# Refining a minibinder against 6-carboxy-5,6,7,8-tetrahydropterin synthase

The target was 6-carboxy-5,6,7,8-tetrahydropterin synthase, an enzyme of queuosine biosynthesis.

Target sequence: MFRITKEFHFSASHQLKDLPADHQCARLHGHNYIVEVELAGEELNEHGFVRDYHELAPLKRYIDDSFDHRHLNDVLGHDMVTAERLAKHFYDWCKERLPETSAVRVSETAKTWAEYRPAVQP

The starting design was a 64-residue minibinder: GRYELVNAYIKEIDGEKWVVVVLRDKDGSLLKVYVKNDSDFTVIVKENEIIIIFEDGTIVTIPN

Predicted starting complex, target first:
Amino acid sequence: MFRITKEFHFSASHQLKDLPADHQCARLHGHNYIVEVELAGEELNEHGFVRDYHELAPLKRYIDDSFDHRHLNDVLGHDMVTAERLAKHFYDWCKERLPETSAVRVSETAKTWAEYRPAVQP
Amino acid sequence: GRYELVNAYIKEIDGEKWVVVVLRDKDGSLLKVYVKNDSDFTVIVKENEIIIIFEDGTIVTIPN
Repeated sequence: MFRITKEFHFSASHQLKDLPADHQCARLHGHNYIVEVELAGEELNEHGFVRDYHELAPLKRYIDDSFDHRHLNDVLGHDMVTAERLAKHFYDWCKERLPETSAVRVSETAKTWAEYRPAVQP
Repeated sequence: GRYELVNAYIKEIDGEKWVVVVLRDKDGSLLKVYVKNDSDFTVIVKENEIIIIFEDGTIVTIPN
């Protein structure tokens, strides 16, 4: 059993519009986001990997093209783009393309992380 | 090679020992490789590959 994780970075703004107006996070603000994708497997491929990590280049392009230097409320069409919502968004994107995707974690501050890790599917 | 070896260490996850190898990509982002193995290990950095060799005979190869 083994795991592989790869980090991706972007900077973006958001506004948590459903919070009370006097809440700090209800105002427009930005973060330097870190997205960490985890792939997991029981067996190595013929080259010693769960997945060739070159298969993550499309995710880097997606982040660079659609998220970096953007306003996340517009990107996702949502009034509450939390780190947890981002983690699920990127998990769903990765899982469709890379079946070995086991979790995605997102950090807004490099100190705390929101993780999306679904239960093992039957 | 693409990666610089930053660190390699043993971490306990759910009561089991894992070897963690930390590599830095050219853009500064990290690639981490976790291998569930409780034996001693060596990391060899070559031009085109990085190799983790365990005393139990397990070998893990990472393209570099």

The site comprised the target's N-terminal strand, roughly Met1 to His9, the nearby Glu36, and a stretch from Leu44 to Lys60 that ran from a loop through a short strand into a helix. At the outset, the binder's third strand paired with the N-terminal strand through backbone hydrogen bonds. All structures and binding outcomes described here were computed predictions, not measurements.

## Round 1: S29D

S29D rendered the binder more potent in the prediction. On the binder's third strand, Ser29 had hydrogen-bonded to target Lys6 and rested against Glu7. Aspartate stayed against Glu7 but bonded to target His9 instead. That bond plausibly outweighed the cost of bringing like charges together, and this design became the baseline.

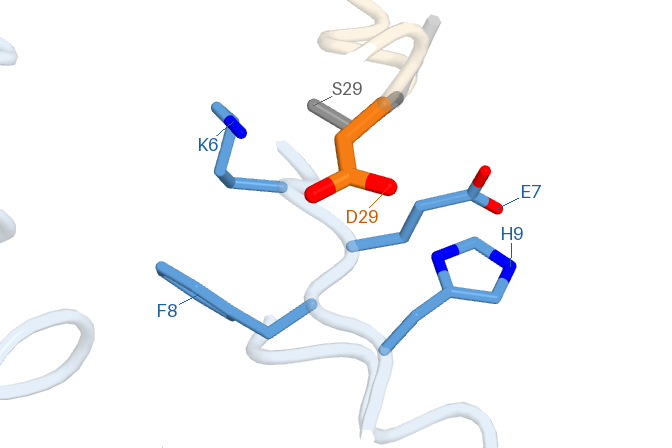
S29D, with the old side chain in gray, the new one in orange, and target Lys6, Glu7, Phe8 and His9 in blue. Only one of the repeated predictions is pictured each time, with dashes for its possible hydrogen bonds; the text goes by what most predictions agree on, which may be fewer bonds.

## Round 2: L31R

The short version for L31R: predicted binding was worse. Binder Leu31, also on the third strand, had nestled against target Ile4, Lys6 and Tyr53, whereas the arginine variant could not be placed reliably. A positive charge probably suited neither the greasy surroundings nor the adjacent lysine. Leucine stayed.

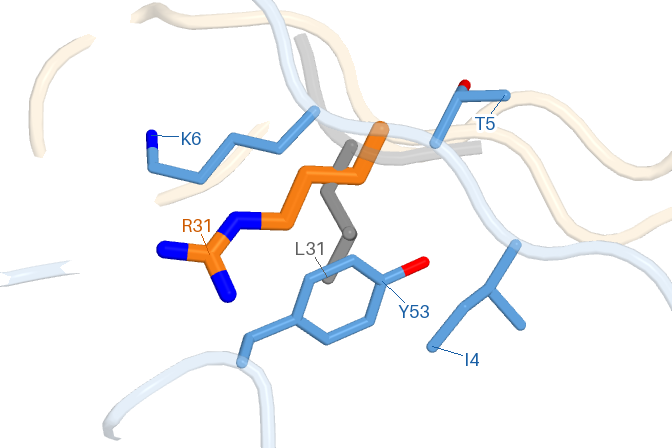
L31R beside target Ile4, Thr5, Lys6 and Tyr53.

## Round 3: L30N

Introducing L30N gave no real shift in modelled binding. Like leucine, asparagine at binder position 30 paired its backbone with target Glu7 and lay against that residue, although a further backbone-mediated bond disappeared. Main-chain pairing is available to either residue, which may explain the tolerance. The mutation was not kept.

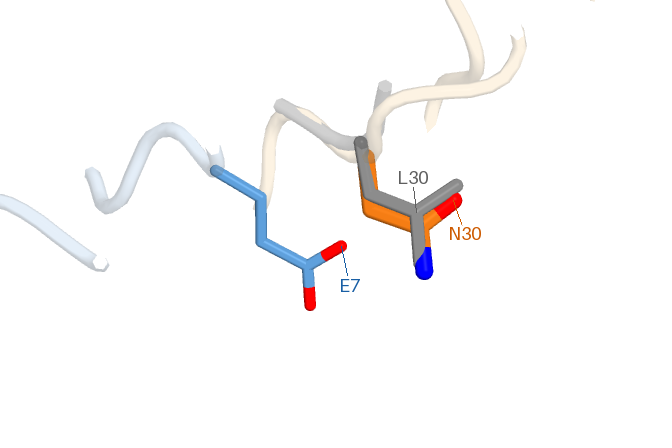
L30N next to target Glu7.

## Round 4: D25S and L30M

Computed affinity after D25S and L30M was sharply reduced. Asp25, on the binder's second strand, had formed a salt bridge with target Lys6, while binder Leu30 paired with target Glu7. The variant had no dependable pose. Losing the charge pair seemed the likelier cause, but neither mutation was tested alone, and both were dropped.

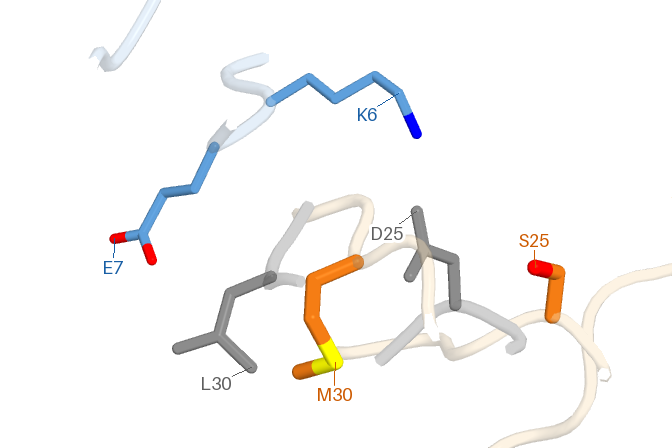
L30M and D25S with target Lys6 and Glu7.

## Round 5: Y3L and K32R

Next came Y3L and K32R, which together tended to improve predicted binding. In the binder's N-terminal loop, Leu3 leaned on target Tyr53 as tyrosine had. On the third strand, Arg32 preserved lysine's backbone pairing with target Thr5 and added salt bridges to Glu7 and Glu36. Binder Arg2 meanwhile stopped packing against target His54.

Arginine's broad guanidinium group is well suited to spanning neighbouring carboxylates, an attractive explanation that this round did not isolate. Both mutations entered the baseline.

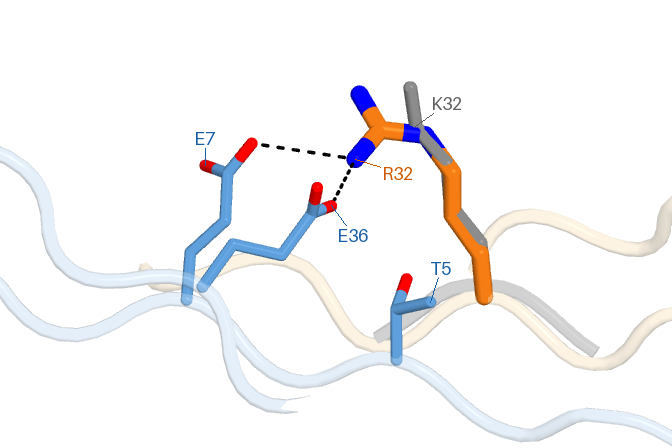
K32R with target Thr5, Glu7 and Glu36.

## Round 6: I10Y, L30H and K36L

I10Y, L30H and K36L raised the binder's expected potency. Position 10, on its first strand, had no persistent target contact before or after. Binder His30 kept the backbone pairing with target Glu7 and added hydrogen bonding to it, as a polar ring can. Binder Leu36, like the lysine before it, paired with and lay against target Met1.

Elsewhere, binder Asp29 settled against target Phe8 and His9, while packing was lost between binder Trp18 and target Phe2, and between binder Thr61 and target Phe49. The credit could not be divided, and all three mutations were carried forward.

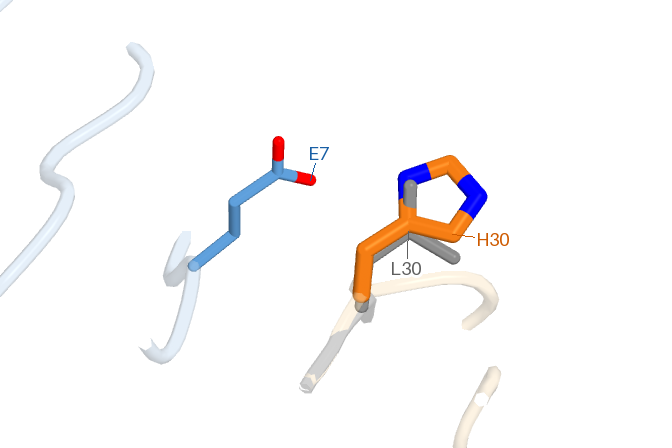
L30H alongside target Glu7.

## Round 7: I59M

In short, I59M likely made no difference to computed binding. On the binder's sixth strand, isoleucine and methionine alike only grazed target Leu44 and Gly48, so the exchange presumably had little to act on. Binder Trp18 regained its contact with target Phe2, but the baseline stayed as it was.

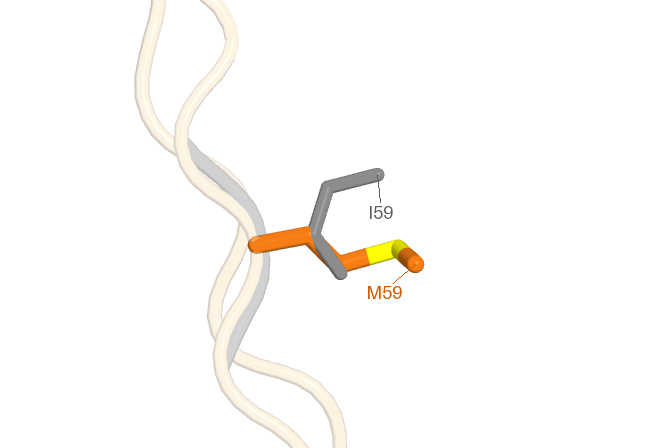
I59M, with no target residue near enough to be drawn.

## Round 8: W18I

Introducing W18I brought a steep decline in predicted binding. From the binder's second strand, Trp18 had covered target Met1 and Arg3. With isoleucine, no convincing complex emerged. A short, branched side chain probably could not replace the reach and flat surface of the indole, and tryptophan remained.

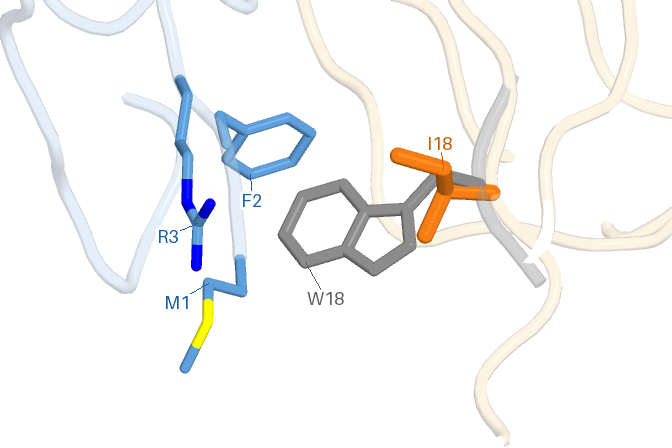
W18I laid onto the earlier design's pose, with target Met1, Phe2 and Arg3.

## Round 9: D27A

Modelled affinity after D27A was greatly reduced. Asp27, in the loop between the binder's second and third strands, had formed a salt bridge with target Lys60, and the alanine variant's placement was uncertain. The missing charge was the obvious suspect, although aspartate can also stabilize a turn. The mutation was discarded.

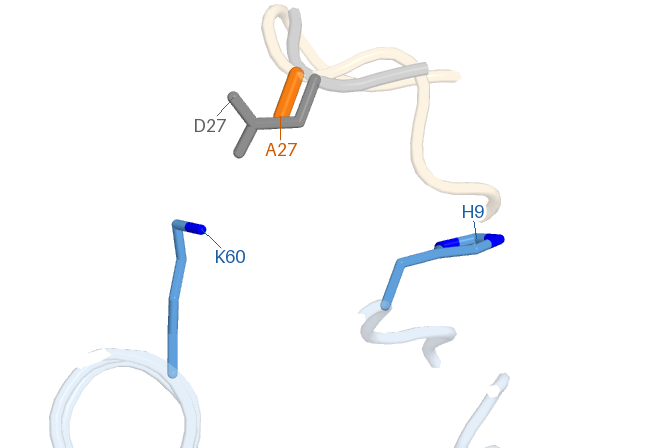
D27A near target His9 and Lys60.

## Round 10: P63M

Then came P63M, which tended to strengthen predicted binding. On the binder's sixth strand, Pro63 had simply rested on target Asp52. Methionine lay along target Val50, Arg51 and Asp52 and made backbone hydrogen bonds with Arg51 and Tyr53. Binder Ile59 also gained backbone pairing with target Phe49, although Thr61 lost its bond to target Gly48, and binder Val35 and Val60 left target Phe2.

Proline has no amide hydrogen to donate, so its removal may have mattered as much as the new side chain. This design became the baseline.

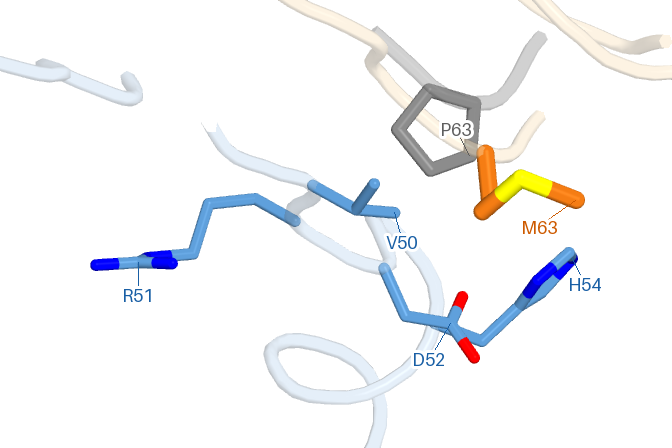
P63M with target Val50, Arg51, Asp52 and His54.

## Round 11: L3F

L3F rendered the binder far less potent in the prediction. Both leucine and phenylalanine at this binder loop position touched target Tyr53, so the contacts did not explain the drop. Leucine was retained.

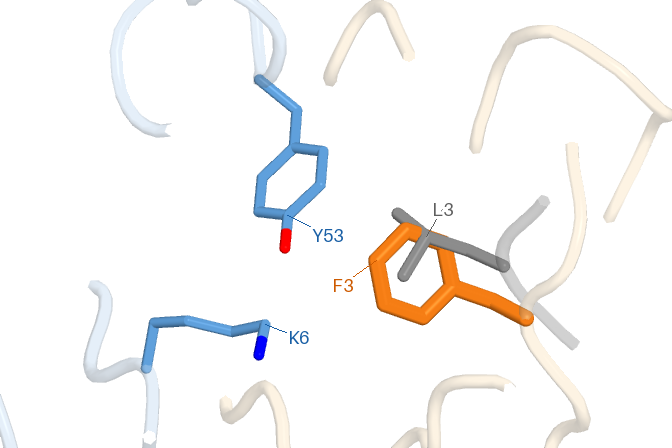
L3F near target Lys6 and Tyr53.

## Round 12: L3Y, R32K and L36K

The short version for L3Y, R32K and L36K, all returns to starting residues: much worse expected binding. Binder Tyr3 only brushed target Tyr53, while Lys36 held target Met1 as leucine had. Binder Lys32 still paired with target Thr5 but lacked the salt bridges to Glu7 and Glu36.

A new bridge from binder Arg2 to target Asp52 evidently did not compensate. The result fitted a role for Arg32 without proving it, and the baseline stood.

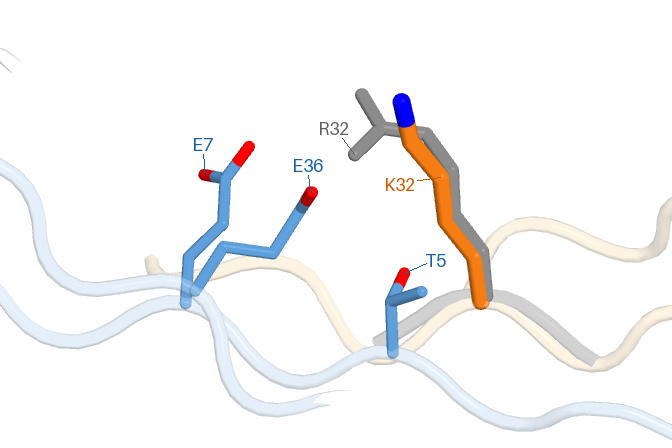
R32K with target Thr5, Glu7 and Glu36.

## Round 13: L31Q

Introducing L31Q produced a large decline in computed binding. Binder Gln31 still reached target Ile4 and Lys6 but lost Tyr53, and binder Asp29 no longer packed against target Phe8 and His9. Together with L31R, this suggested that the position needed a nonpolar side chain. Leucine again stayed.

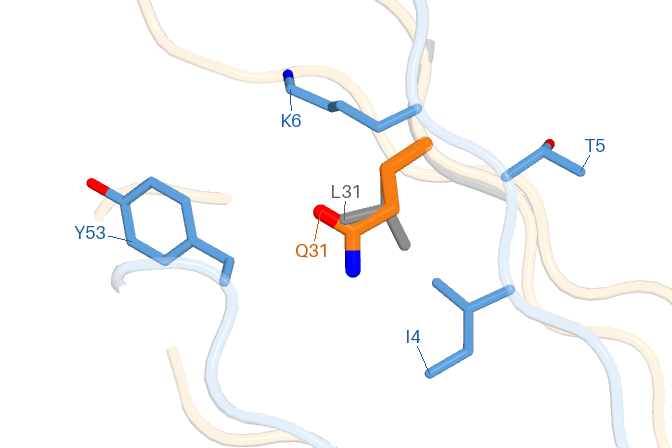
L31Q among target Ile4, Thr5, Lys6 and Tyr53.

## Round 14: D29E

Predicted affinity after D29E was much lower. The longer binder side chain left target Glu7, formed salt bridges with Lys6 and Lys60, and now bonded to the backbone of His9. Binder His30 lost a bond to target Glu7, and Val60 lost contact with target Phe49.

The new charge pairs looked favourable, so the contacts explained this poorly. Perhaps aspartate's shorter reach held the strand in a better position. Asp29 was kept.

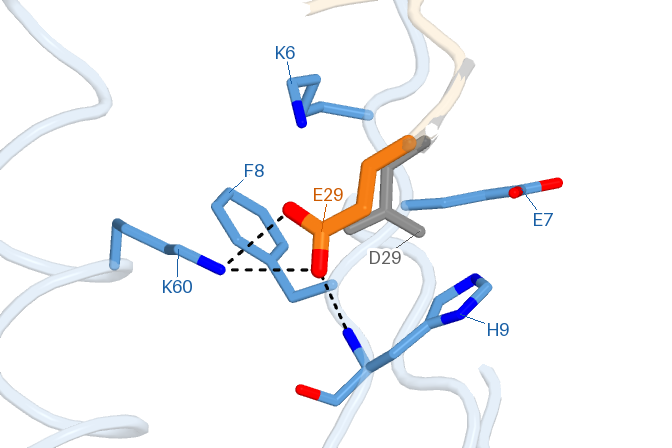
D29E with target Lys6, Glu7, Phe8, His9 and Lys60.

## Round 15: V60Y

Next was V60Y, which tended to worsen modelled binding severely. On the binder's sixth strand, valine had touched only target Phe49, whereas tyrosine also reached Phe2 and Ile4. Binder Asp29, however, lost its contact with target Phe8. The ring may have crowded the interface despite touching more of it, and it was not adopted.

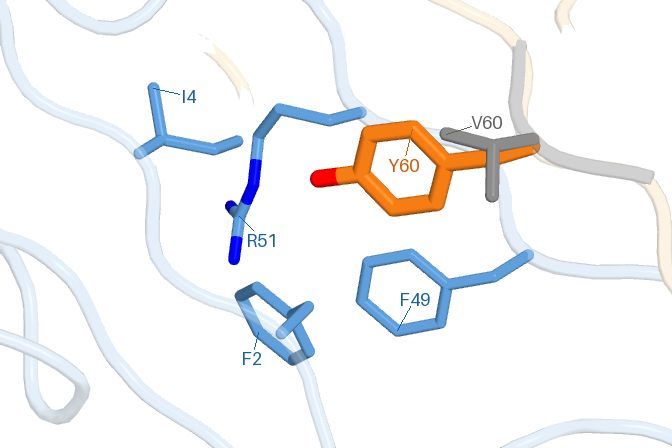
V60Y with target Phe2, Ile4, Phe49 and Arg51.

## Round 16: D29I, R32Y and V60I

D29I, R32Y and V60I left the binder with far lower expected potency. It took a different pose, in which none of the new residues contacted the target consistently. Gone were the bond from binder Asp29 to target His9, the salt bridges of binder Arg32, and the packing of binder Val60 on target Phe49. Those polar contacts may have helped set the strand's register, but no single mutation could be blamed. None was kept.

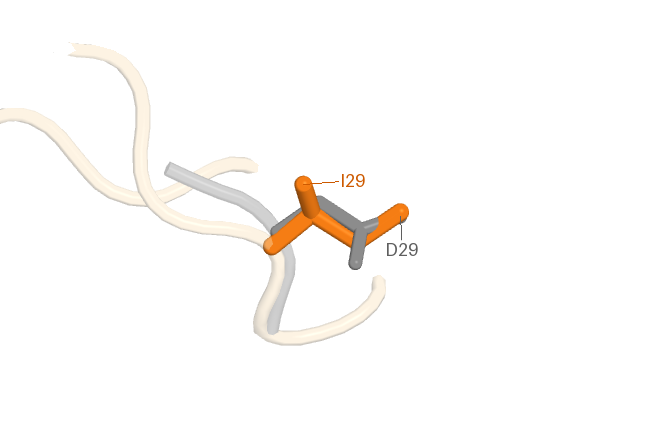
D29I, with the old binder laid onto the new pose and no target residue close enough to be drawn.

## Round 17: R32Q and V60W

In brief, R32Q with V60W meant much worse predicted binding. Binder Gln32 kept the backbone pairing with target Thr5 but, being neutral, formed no salt bridge with Glu7 or Glu36. Binder Trp60 spread from target Phe49 onto Phe2 and Ile4, as tyrosine had. Lost charge, added bulk or both could have been responsible, and the baseline was unchanged.

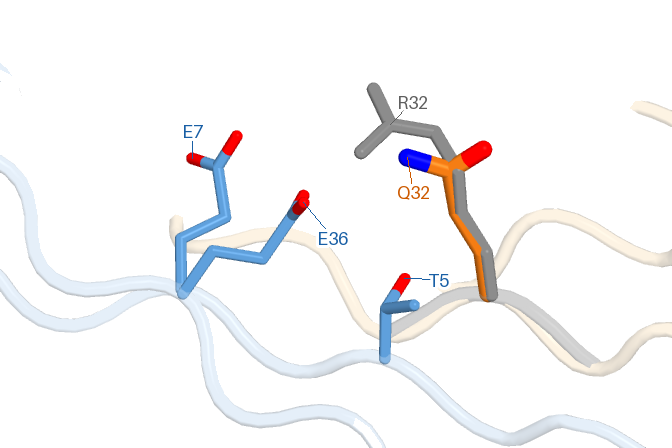
R32Q with target Thr5, Glu7 and Glu36.

## Round 18: R32L, V33R and T61W

Introducing R32L, V33R and T61W gave a steep fall in computed binding, with no trustworthy pose. In the baseline, binder Arg32 had bridged the target glutamates and Val33 had sat on target Ile4. Binder Thr61 had paired with target Phe49 and Arg51 while touching Val50. The mutations removed a charge from an acidic patch, put one at a nonpolar contact and enlarged a strand-pairing residue. Any of these might have hurt, and all were dropped.

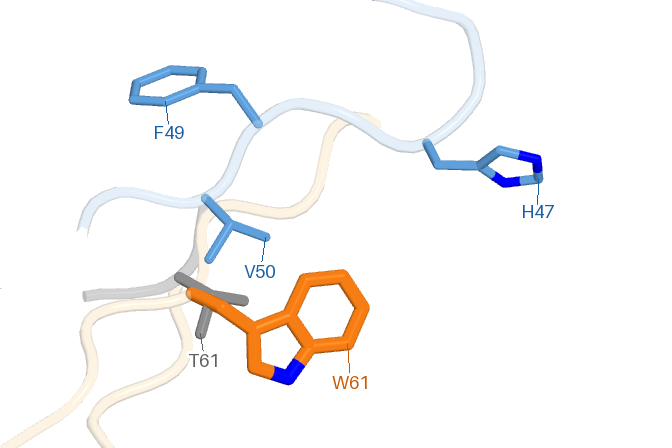
T61W laid onto the earlier design's pose, with target His47, Phe49 and Val50.

## Round 19: R2L and R32Q

Expected affinity after R2L and R32Q was sharply reduced. Binder Arg2, in the N-terminal loop, had hydrogen-bonded to target His54, and Arg32 had engaged target Glu7 and Glu36. The variant could not be positioned with confidence and was discarded. Every variant that replaced Arg32 fared badly, though each carried other mutations too.

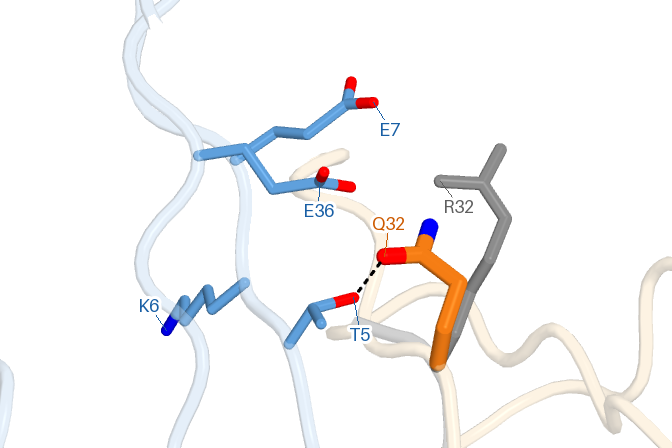
R32Q near target Thr5, Lys6, Glu7 and Glu36.

## The final design

The best design overall came from round 10: GRLELVNAYYKEIDGEKWVVVVLRDKDGDHLRVYVLNDSDFTVIVKENEIIIIFEDGTIVTIMN

It carried Y3L, I10Y, S29D, L30H, K32R, K36L and P63M. Its predicted binding was far better than that of the starting design, and its interface was modelled with confidence.

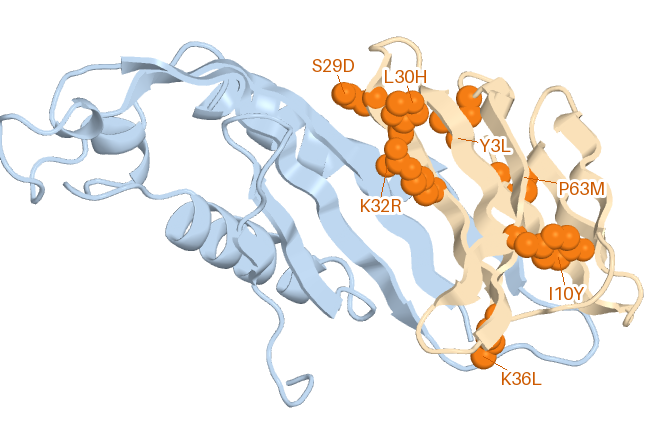
The final complex, with the target in pale blue, the binder in pale orange and side chains that differ from the start as orange spheres.

## What this target wanted from a binder

The predictions favoured backbone pairing along both target strands. Binder positions 30, 32, 34 and 36 followed the target from Glu7 to Met1, while positions 59, 61 and 63 followed it from Phe49 to Tyr53. Methionine at 63 extended that pairing where proline had not.

Among the binder's nonpolar side chains, they favoured a broad aromatic at 18, leucine at 3 and 31, and a compact valine at 60. Among its polar ones, they favoured aspartate at 27 for target Lys60 and at 29 for target His9. Support for binder Asp25 opposite target Lys6, His30 beside target Glu7, and Arg32 across target Glu7 and Glu36 came only from combined mutations.

The changes to avoid in the binder were polar or charged residues at 31, loss of the indole at 18 or the carboxylate at 27, and aromatic bulk at 3 or 60. Extra contacts were no guarantee of a gain: glutamate at 29 and tyrosine at 60 each made new ones, and each was predicted to bind far worse.